# Reading a Binder Against a Greasy, Lysine-Edged Strand Surface

## The site and its chemistry

The target is a nonstructural protein from Microviridae, a family of small bacteriophages with single-stranded DNA; the chain shown may be one domain of it. The site poses a mixed problem. Its strands and loops display aromatic and aliphatic side chains (Tyr9, Tyr16, Tyr53, Val70, Pro71, Phe73), which favor nonpolar contact. Between them lie polar demands: backbone groups that can hydrogen-bond, the amide side chain of Asn69, and the positive charges of Lys12 and Lys51. A binder must cover the greasy parts without leaving the polar ones unsatisfied.

Target sequence: MVLNAYSIYDVKAANYRTPFFCSTNGMATRMFSDLAADQQSIVFKHPDDFKLYFIGTFDDYSGELDRVNVPEFLATASDFMAKA

The starting point was a minibinder of 93 residues, which met this surface mainly through its first two helices, with help from the third.

Starting design: SKEYKNLSKKEADKIVEKARKREEDEVEEVLSVIKKQAKENPGITEESLIEAYADVLLQPFYKALGIKGNLSEDERRLLRERTIAFLRKKLAQ

Predicted starting complex, target first:
């Protein structure tokens, strides 16, 4: 099965966090939205600093990891914050 | 923080200019991706896309500079602001 690989970019640290895998962009975006709503998370505390990207694919049959040439931006964590 | 020295404005401009001298194909690919995503995802603002893809373009330069010395948060912010301005200008053409 081929999984999509995603990472959360931290603007302040200037790095990508450890990637995670989901079947679809929608599932990854929901996970990121839940993280942005978790008051214990650094993403909730600094939502303008965290951005979700699709970065490639992982085939769990072959072990093959394929990077895309240009990451696909999906959302900034602040996109999920309720308007005050 | 392990930050050493702030970049001057002139040094930051030089680094941004080196990014402009990178393979034109990489810049054009990023611009093409921004335009495509703006059309396909109207809920994502052009400004959000510009910011996101400025970070994508800058990451190789952060790695190159960071290996020899750490950039401060202010230095990274300046480079980011310059790259955002560059992309905004290119998209307006």
């Amino acid at each position: 099965m081929v999984l999509n690989a995603y990472s959360i970019y931290d603007v302040k640290a200037a790095n990508y966090r450890t990637p995670f895998f989901c079947s679809t962009n929608g599932m990854a975006t929901r996970m990121f939205s839940d993280l942005a709503a978790d008051q214990q998370s650094i993403v909730f505390k600094h939502p303008d600093d965290f951005k979700l990207y699709f970065i490639g694919t992982f085939d769990d049959y072959s072990g093959e990891l394929d990077r895309v040439n240009v990451p696909e931006f999906l959302a900034t964590a602040s996109d999920f914050m309720a308007k005050a | 923080s392990k930050e050493y020295k702030n970049l001057s404005k002139k040094e930051a401009d030089k680094i941004v200019e080196k990014a402009r001298k990178r393979e034109e194909d990489e810049v054009e690919e990023v611009l093409s991706v921004i335009k495509k995503q703006a059309k396909e995802n109207p809920g994502i603002t052009e400004e959000s896309l510009i910011e996101a893809y400025a970070d994508v373009l800058l990451q190789p330069f952060y790695k190159a500079l960071g290996i020899k010395g750490n950039l401060s948060e202010d230095e990274r912010r300046l480079l980011r602001e310059r790259t955002i301005a560059f992309l905004r200008k290119k998209l307006a053409q």

Every structure and every binding effect described here was predicted in silico, and none was measured. Whether any of these designs really binds is unknown. Note also that both chains have a Tyr53, so the owner is always stated.

## Helix 2 across the strands

Asp55Glu on the target: probable wash. Asp55 sits on the binder's second helix, where it lay against the target's Tyr9. The longer glutamate kept that contact, added a hydrogen bond to Tyr9 and reached Val11. Elsewhere, binder Glu51 lost its salt bridge with target Lys51, Gln59 lost its hydrogen bond to Tyr9, and Arg80 lost its contact with Val11. Since the acid was kept and only its length changed, the gains and losses may roughly have cancelled. The best design so far kept Asp55.

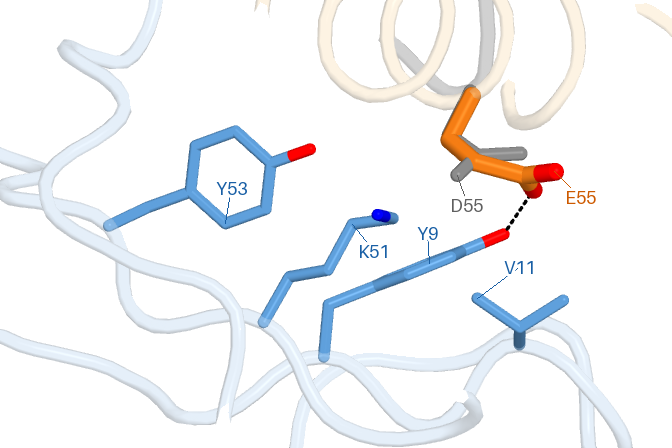
Close-up of Asp55Glu, with the old side chain in gray, the new one in orange, and the target's Tyr9, Val11, Lys51 and Tyr53 in blue. Dashes in these pictures mark polar contacts in a single prediction; the discussion ignores those that don't recur across predictions.

The Ala52Glu variant is likely to bind the target far less avidly than the best design so far. Ala52, also on helix 2, nestled against the target's Tyr53 and Phe73, while its backbone hydrogen-bonded to Tyr53. With glutamate there, no reliable placement on the target could be modelled, so the new contacts cannot be read. A plausible reason is size and charge: a bulky acid replaced a tiny nonpolar side chain facing two aromatic rings. Ala52 stayed.

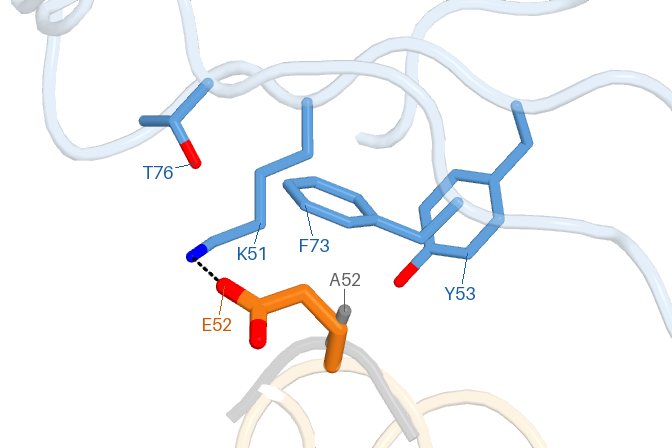
Close-up of Ala52Glu, with the target's Lys51, Tyr53, Phe73 and Thr76.

## Helix 1 beside the Asn69 to Phe73 stretch

After Gln37Arg, the predicted affinity for the target was lower. Gln37, on the binder's first helix, used its side chain to hydrogen-bond to the backbone of the target's Phe73. Arginine kept that bond, so its loss cannot be the explanation. What did disappear was the contact between binder Val33 and target Val70. The larger, charged side chain may have disturbed its surroundings, but the contacts do not prove it. Gln37 was retained.

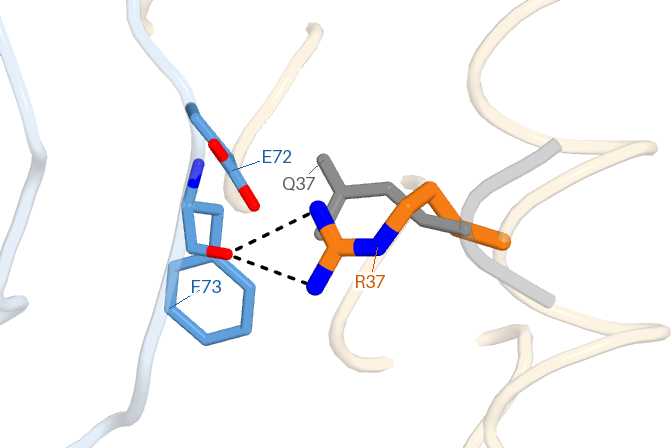
Close-up of Gln37Arg, with the target's Glu72 and Phe73.

Carrying Glu29Arg, the binder was predicted to be impaired in binding relative to the best design so far. Glu29 lies on helix 1, where it hydrogen-bonded to the target's Asn69 and rested against Val70. Arginine still covered Val70 but made no hydrogen bond to Asn69. The loss of that polar partner probably accounts for at least part of the drop. Glu29 stayed in place.

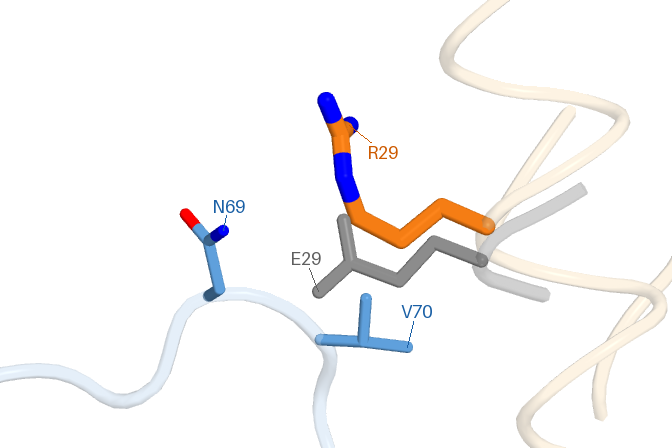
Close-up of Glu29Arg, with the target's Asn69 and Val70.

## The middle and far end of helix 2

Tyr53Leu on the target: probable impairment, and a large one. The binder's Tyr53 set its ring against the target's Val70 and Phe73, and its side chain hydrogen-bonded to the backbone of Pro71 and Phe73. The leucine variant gave no dependable modelled placement. Leucine is nonpolar but has neither an aromatic ring nor a hydroxyl, so it could not have replaced those hydrogen bonds. The design went forward with Tyr53 intact.

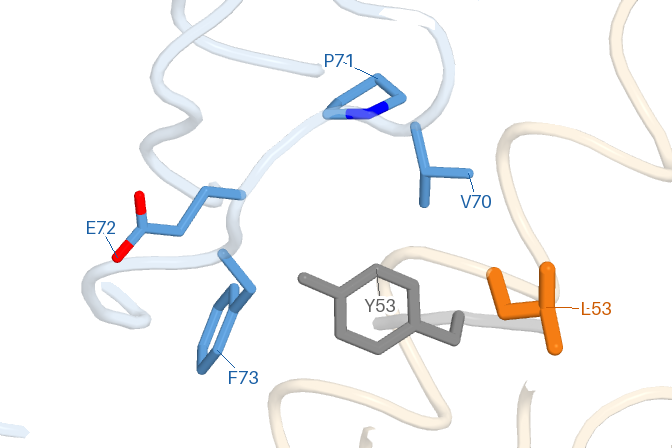
Close-up of Tyr53Leu, with the variant laid onto the earlier design's pose and the target's Val70, Pro71, Glu72 and Phe73 drawn.

The Gln59Leu variant is likely to bind the target more avidly than the best design so far. Gln59, further along helix 2, had seemed busy: it hydrogen-bonded to Tyr9 and to the backbone of Ala14, and lay against Tyr9 and Tyr16. Leucine gave up all of this and made no lasting contact of its own. Binder Tyr62 also left Ala14, while binder Val30 gained a contact with Val70. The contact list therefore does not explain the gain; one possibility is that a nonpolar side chain simply suits this partly aromatic neighborhood better than an amide. Leu59 was carried forward into every later design.

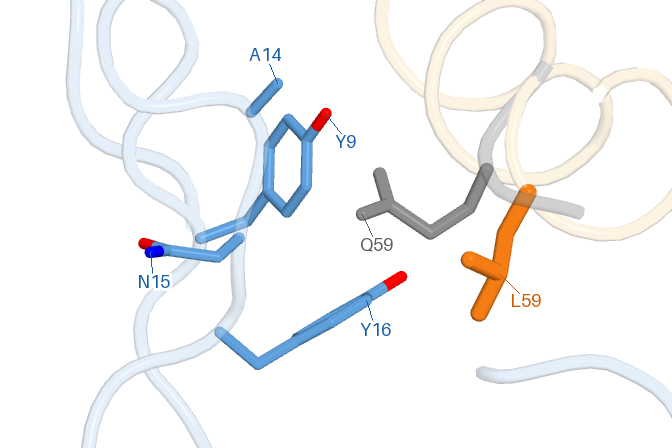
Close-up of Gln59Leu, with the target's Tyr9, Ala14, Asn15 and Tyr16.

## Gln37 and the core of helix 2

After Gln37His, now in the Leu59 background, the predicted affinity for the target was lower. Histidine, like the glutamine before it, hydrogen-bonded to the backbone of Phe73. The recorded difference was nearby, where binder Ile44, in the loop after helix 1, lost its contact with the Phe73 side chain. That lost nonpolar contact may have contributed. Gln37 remained.

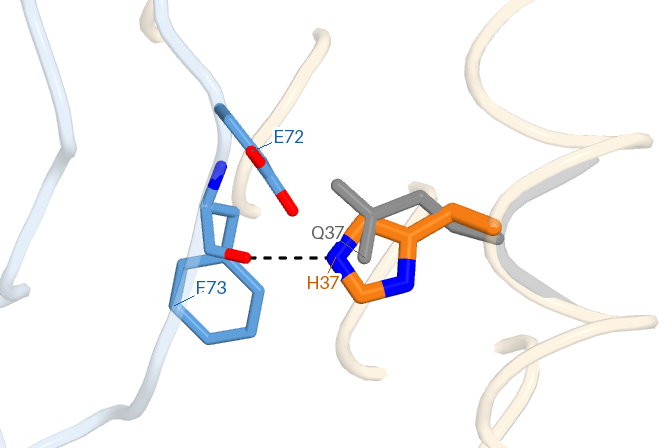
Close-up of Gln37His in the Leu59 background, with the target's Glu72 and Phe73.

Carrying Ala52Gly, the binder was predicted to be severely impaired in binding relative to the best design so far. This substitution went the opposite way from Ala52Glu, removing the methyl group instead of enlarging the side chain. Again no trustworthy placement emerged, so the former contacts with the target's Tyr53 and Phe73 could not be traced. Glycine offers no side chain to cover those rings and also tends to loosen a helix, and either could have mattered. Ala52 was kept.

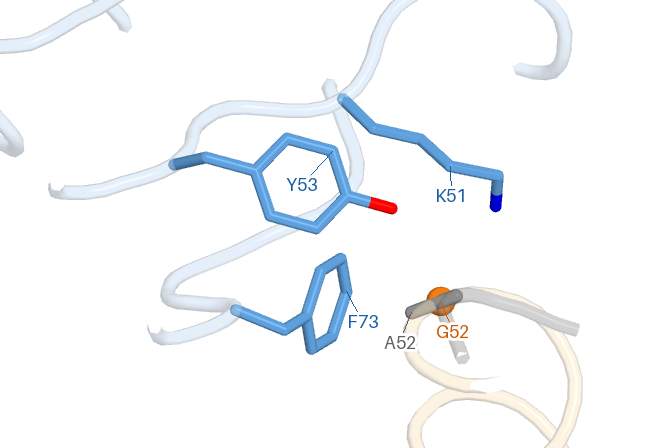
Close-up of Ala52Gly, with the target's Lys51, Tyr53 and Phe73.

Tyr53Phe on the target: probable impairment, again a large one. This is a sharper test of the binder's Tyr53 than leucine was, because phenylalanine keeps the ring and removes only the hydroxyl. Even so, the model found no convincing placement. The inference is that the ring alone is not enough, and that the hydroxyl, through its hydrogen bonding to the target's backbone, matters a great deal. Tyr53 stayed.

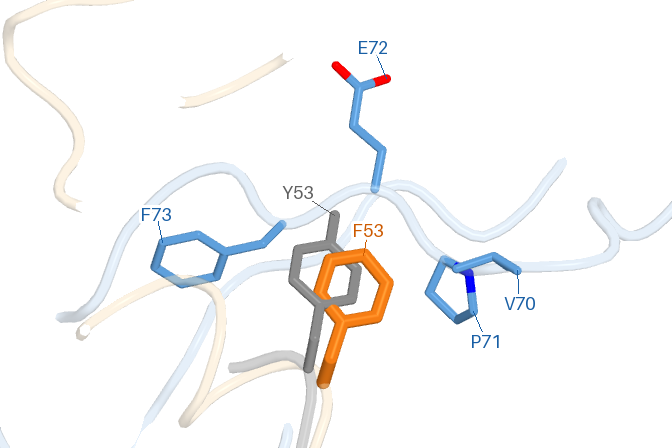
Close-up of Tyr53Phe, with the variant laid onto the earlier design's pose and the target's Val70, Pro71, Glu72 and Phe73 drawn.

## The start of helix 2 and its neighbor Gln37

The Leu49Arg variant is likely to bind the target more avidly than the best design so far. Residue 49, near the start of helix 2, had only a marginal contact with the target's Phe73, and arginine's was just as slight. The one recorded change was a loss: binder Tyr53 no longer hydrogen-bonded to the backbone of Pro71, though its bond to the backbone of Phe73 remained. The contacts do not explain this improvement. Arg49 joined Leu59 in the best design so far.

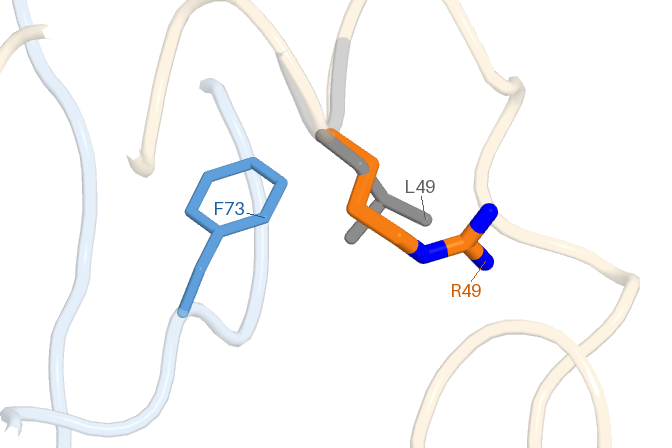
Close-up of Leu49Arg, with the target's Phe73.

After Gln37His, tried again now that Arg49 was present, the predicted affinity for the target was about the same. Histidine once more hydrogen-bonded to the backbone of Phe73, and this time no neighboring contact was lost. The earlier penalty thus seems to depend on the surrounding design rather than on histidine alone. With nothing gained, Gln37 was left as it was.

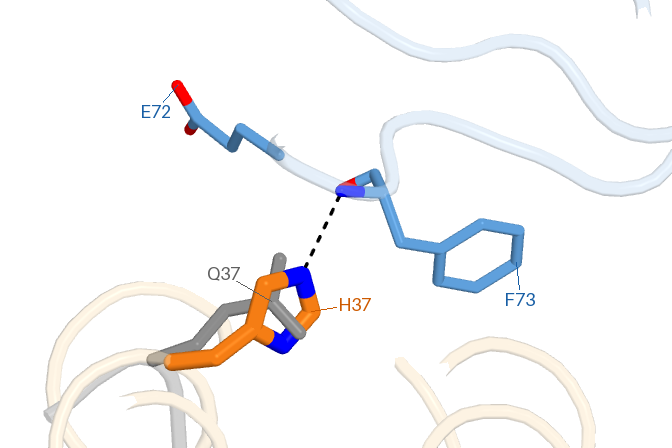
Close-up of Gln37His in the background with Leu59 and Arg49, with the target's Glu72 and Phe73.

## Helix 1 at the Asn69 and Val70 loop

Carrying Glu26Tyr, the binder was predicted to be improved in binding relative to the best design so far. Glu26, on helix 1, had only grazed the target's Asn69 and Val70. Tyrosine lay firmly against both, and its side chain hydrogen-bonded to the backbone of Asn69. A large, mostly nonpolar side chain probably covers this loop better than a charged acid does. Tyr26 was carried forward.

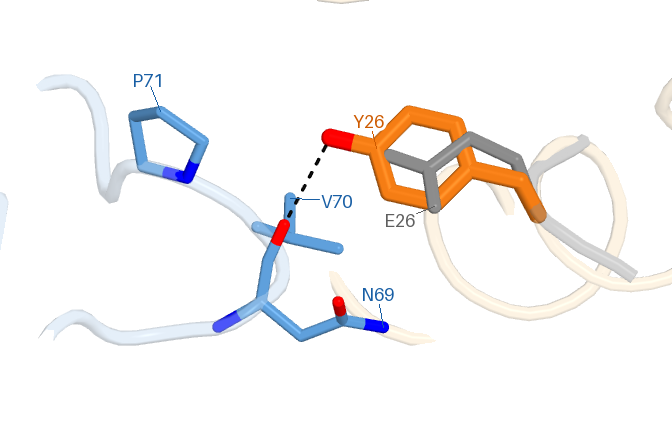
Close-up of Glu26Tyr, with the target's Asn69, Val70 and Pro71.

## Around the edges of both helices

Asp55Glu on the target, now alongside Tyr26, Arg49 and Leu59: probable wash, as before. Glutamate again hydrogen-bonded to Tyr9 and touched it, along with Val11 and Lys51. In exchange, binder Arg80 lost its contact with Val11, and also its unfavorable closeness to the like-charged Lys51. Either acid seems acceptable here. Asp55 stayed.

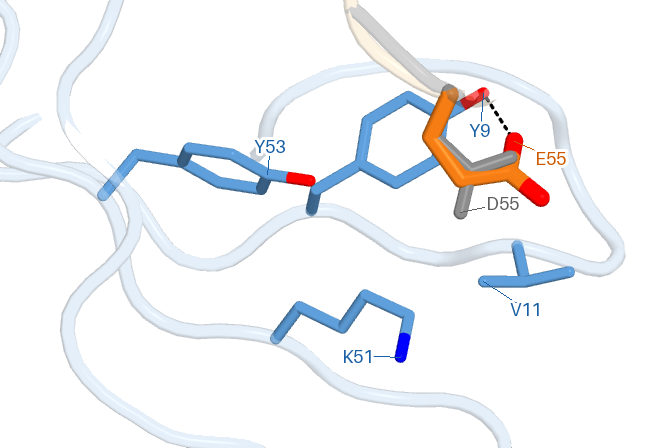
Close-up of Asp55Glu in the later background, with the target's Tyr9, Val11, Lys51 and Tyr53.

The Ser48Gly variant is likely to bind the target about as well as the best design so far. Ser48, near the start of helix 2, made only a glancing contact with Phe73, and glycine did the same. Little was at stake in so small a change. Ser48 was kept.

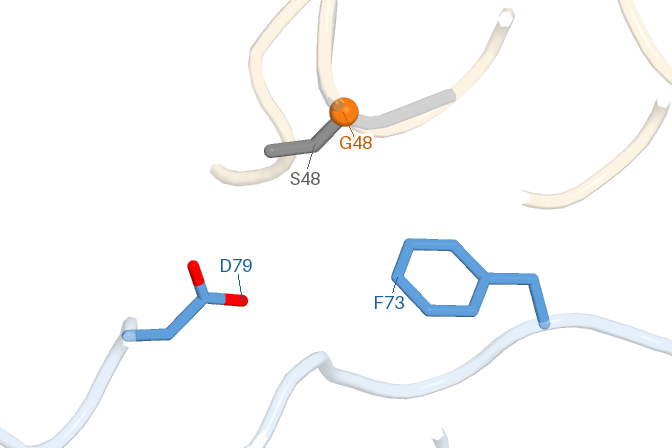
Close-up of Ser48Gly, with the target's Phe73 and Asp79.

After Asp25Lys, the predicted affinity for the target was about the same. Residue 25, on helix 1, had no lasting contact with the target as aspartate or as lysine. Even a reversal of charge probably matters little at that remove. Asp25 stayed.

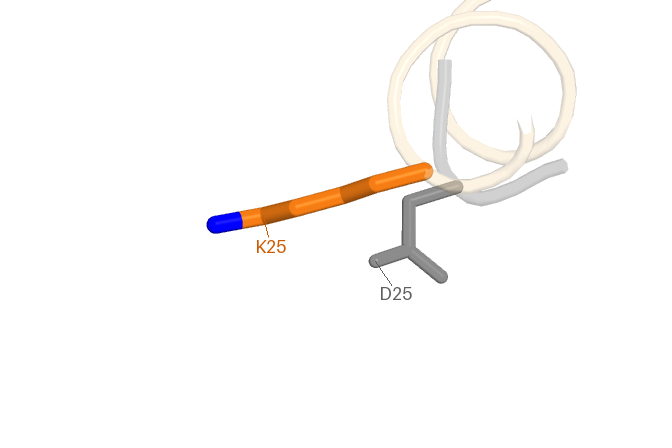
Close-up of Asp25Lys, with no target residue close enough to be drawn.

Carrying Tyr26Met, the binder was predicted to be essentially unchanged in binding relative to the best design so far. Methionine kept the contacts with Asn69 and Val70 but lost tyrosine's hydrogen bond to the backbone of Asn69. This suggests that nonpolar coverage matters more at position 26 than that bond does. Tyr26 remained.

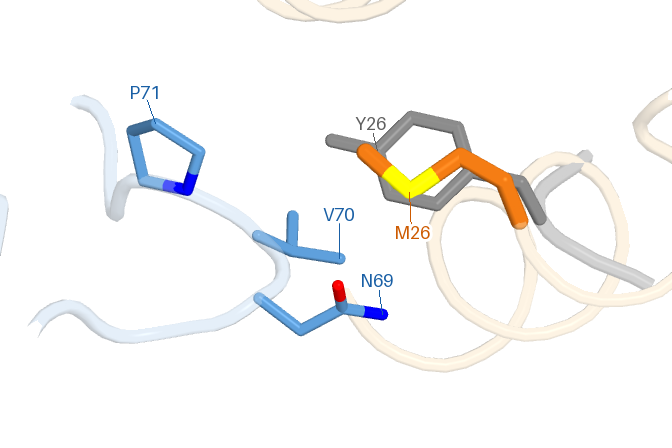
Close-up of Tyr26Met, with the target's Asn69, Val70 and Pro71.

## The final interface

The overall best design carried three substitutions, Glu26Tyr, Leu49Arg and Gln59Leu, and was predicted to bind far better than the starting design.

Final design: SKEYKNLSKKEADKIVEKARKREEDYVEEVLSVIKKQAKENPGITEESRIEAYADVLLLPFYKALGIKGNLSEDERRLLRERTIAFLRKKLAQ

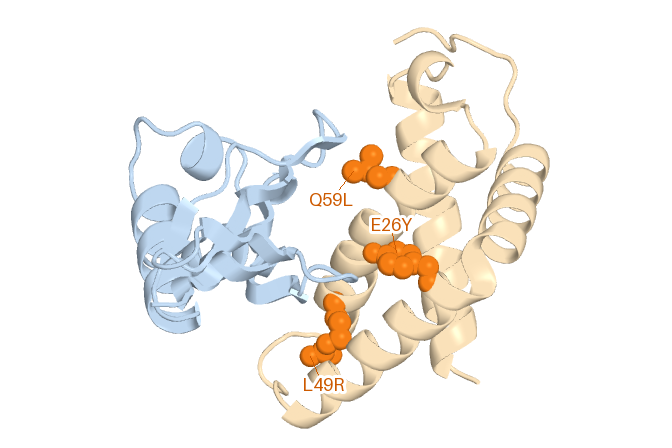
The whole final complex, with the target in pale blue, the binder in pale orange, and the side chains that differ from the start shown as orange spheres.

## What this target wants from a binder

The predictions favor a binder whose second helix is anchored by two residues. Position 52 calls for alanine: both the larger, charged glutamate and the smaller glycine were predicted to be far worse. Position 53 calls for tyrosine, with both its ring and its hydroxyl, since neither leucine nor phenylalanine served. Its hydrogen bond to the backbone of Phe73 persisted in the final model, whereas the one to Pro71 was lost without apparent harm.

On helix 1, position 26 favors a sizable, largely nonpolar side chain over the target's Asn69 and Val70, with tyrosine and methionine looking equivalent. Position 29 favors glutamate, which can hydrogen-bond to Asn69; arginine is best avoided. At position 37, glutamine is the safe choice. Arginine looked worse, and histidine looked worse or neutral depending on the background, although all three reached the backbone of Phe73.

Leucine at position 59 and arginine at position 49 were each favored on their own, but for reasons the contacts leave open, so they are better treated as observations than as rules. Position 55 tolerates either acid. Positions 48 and 25 appear forgiving, though only one replacement was tried at each. The broader lesson is that counting hydrogen bonds is not enough: some were given up at no predicted cost, while the loss of a single hydroxyl at the center was predicted to be severe.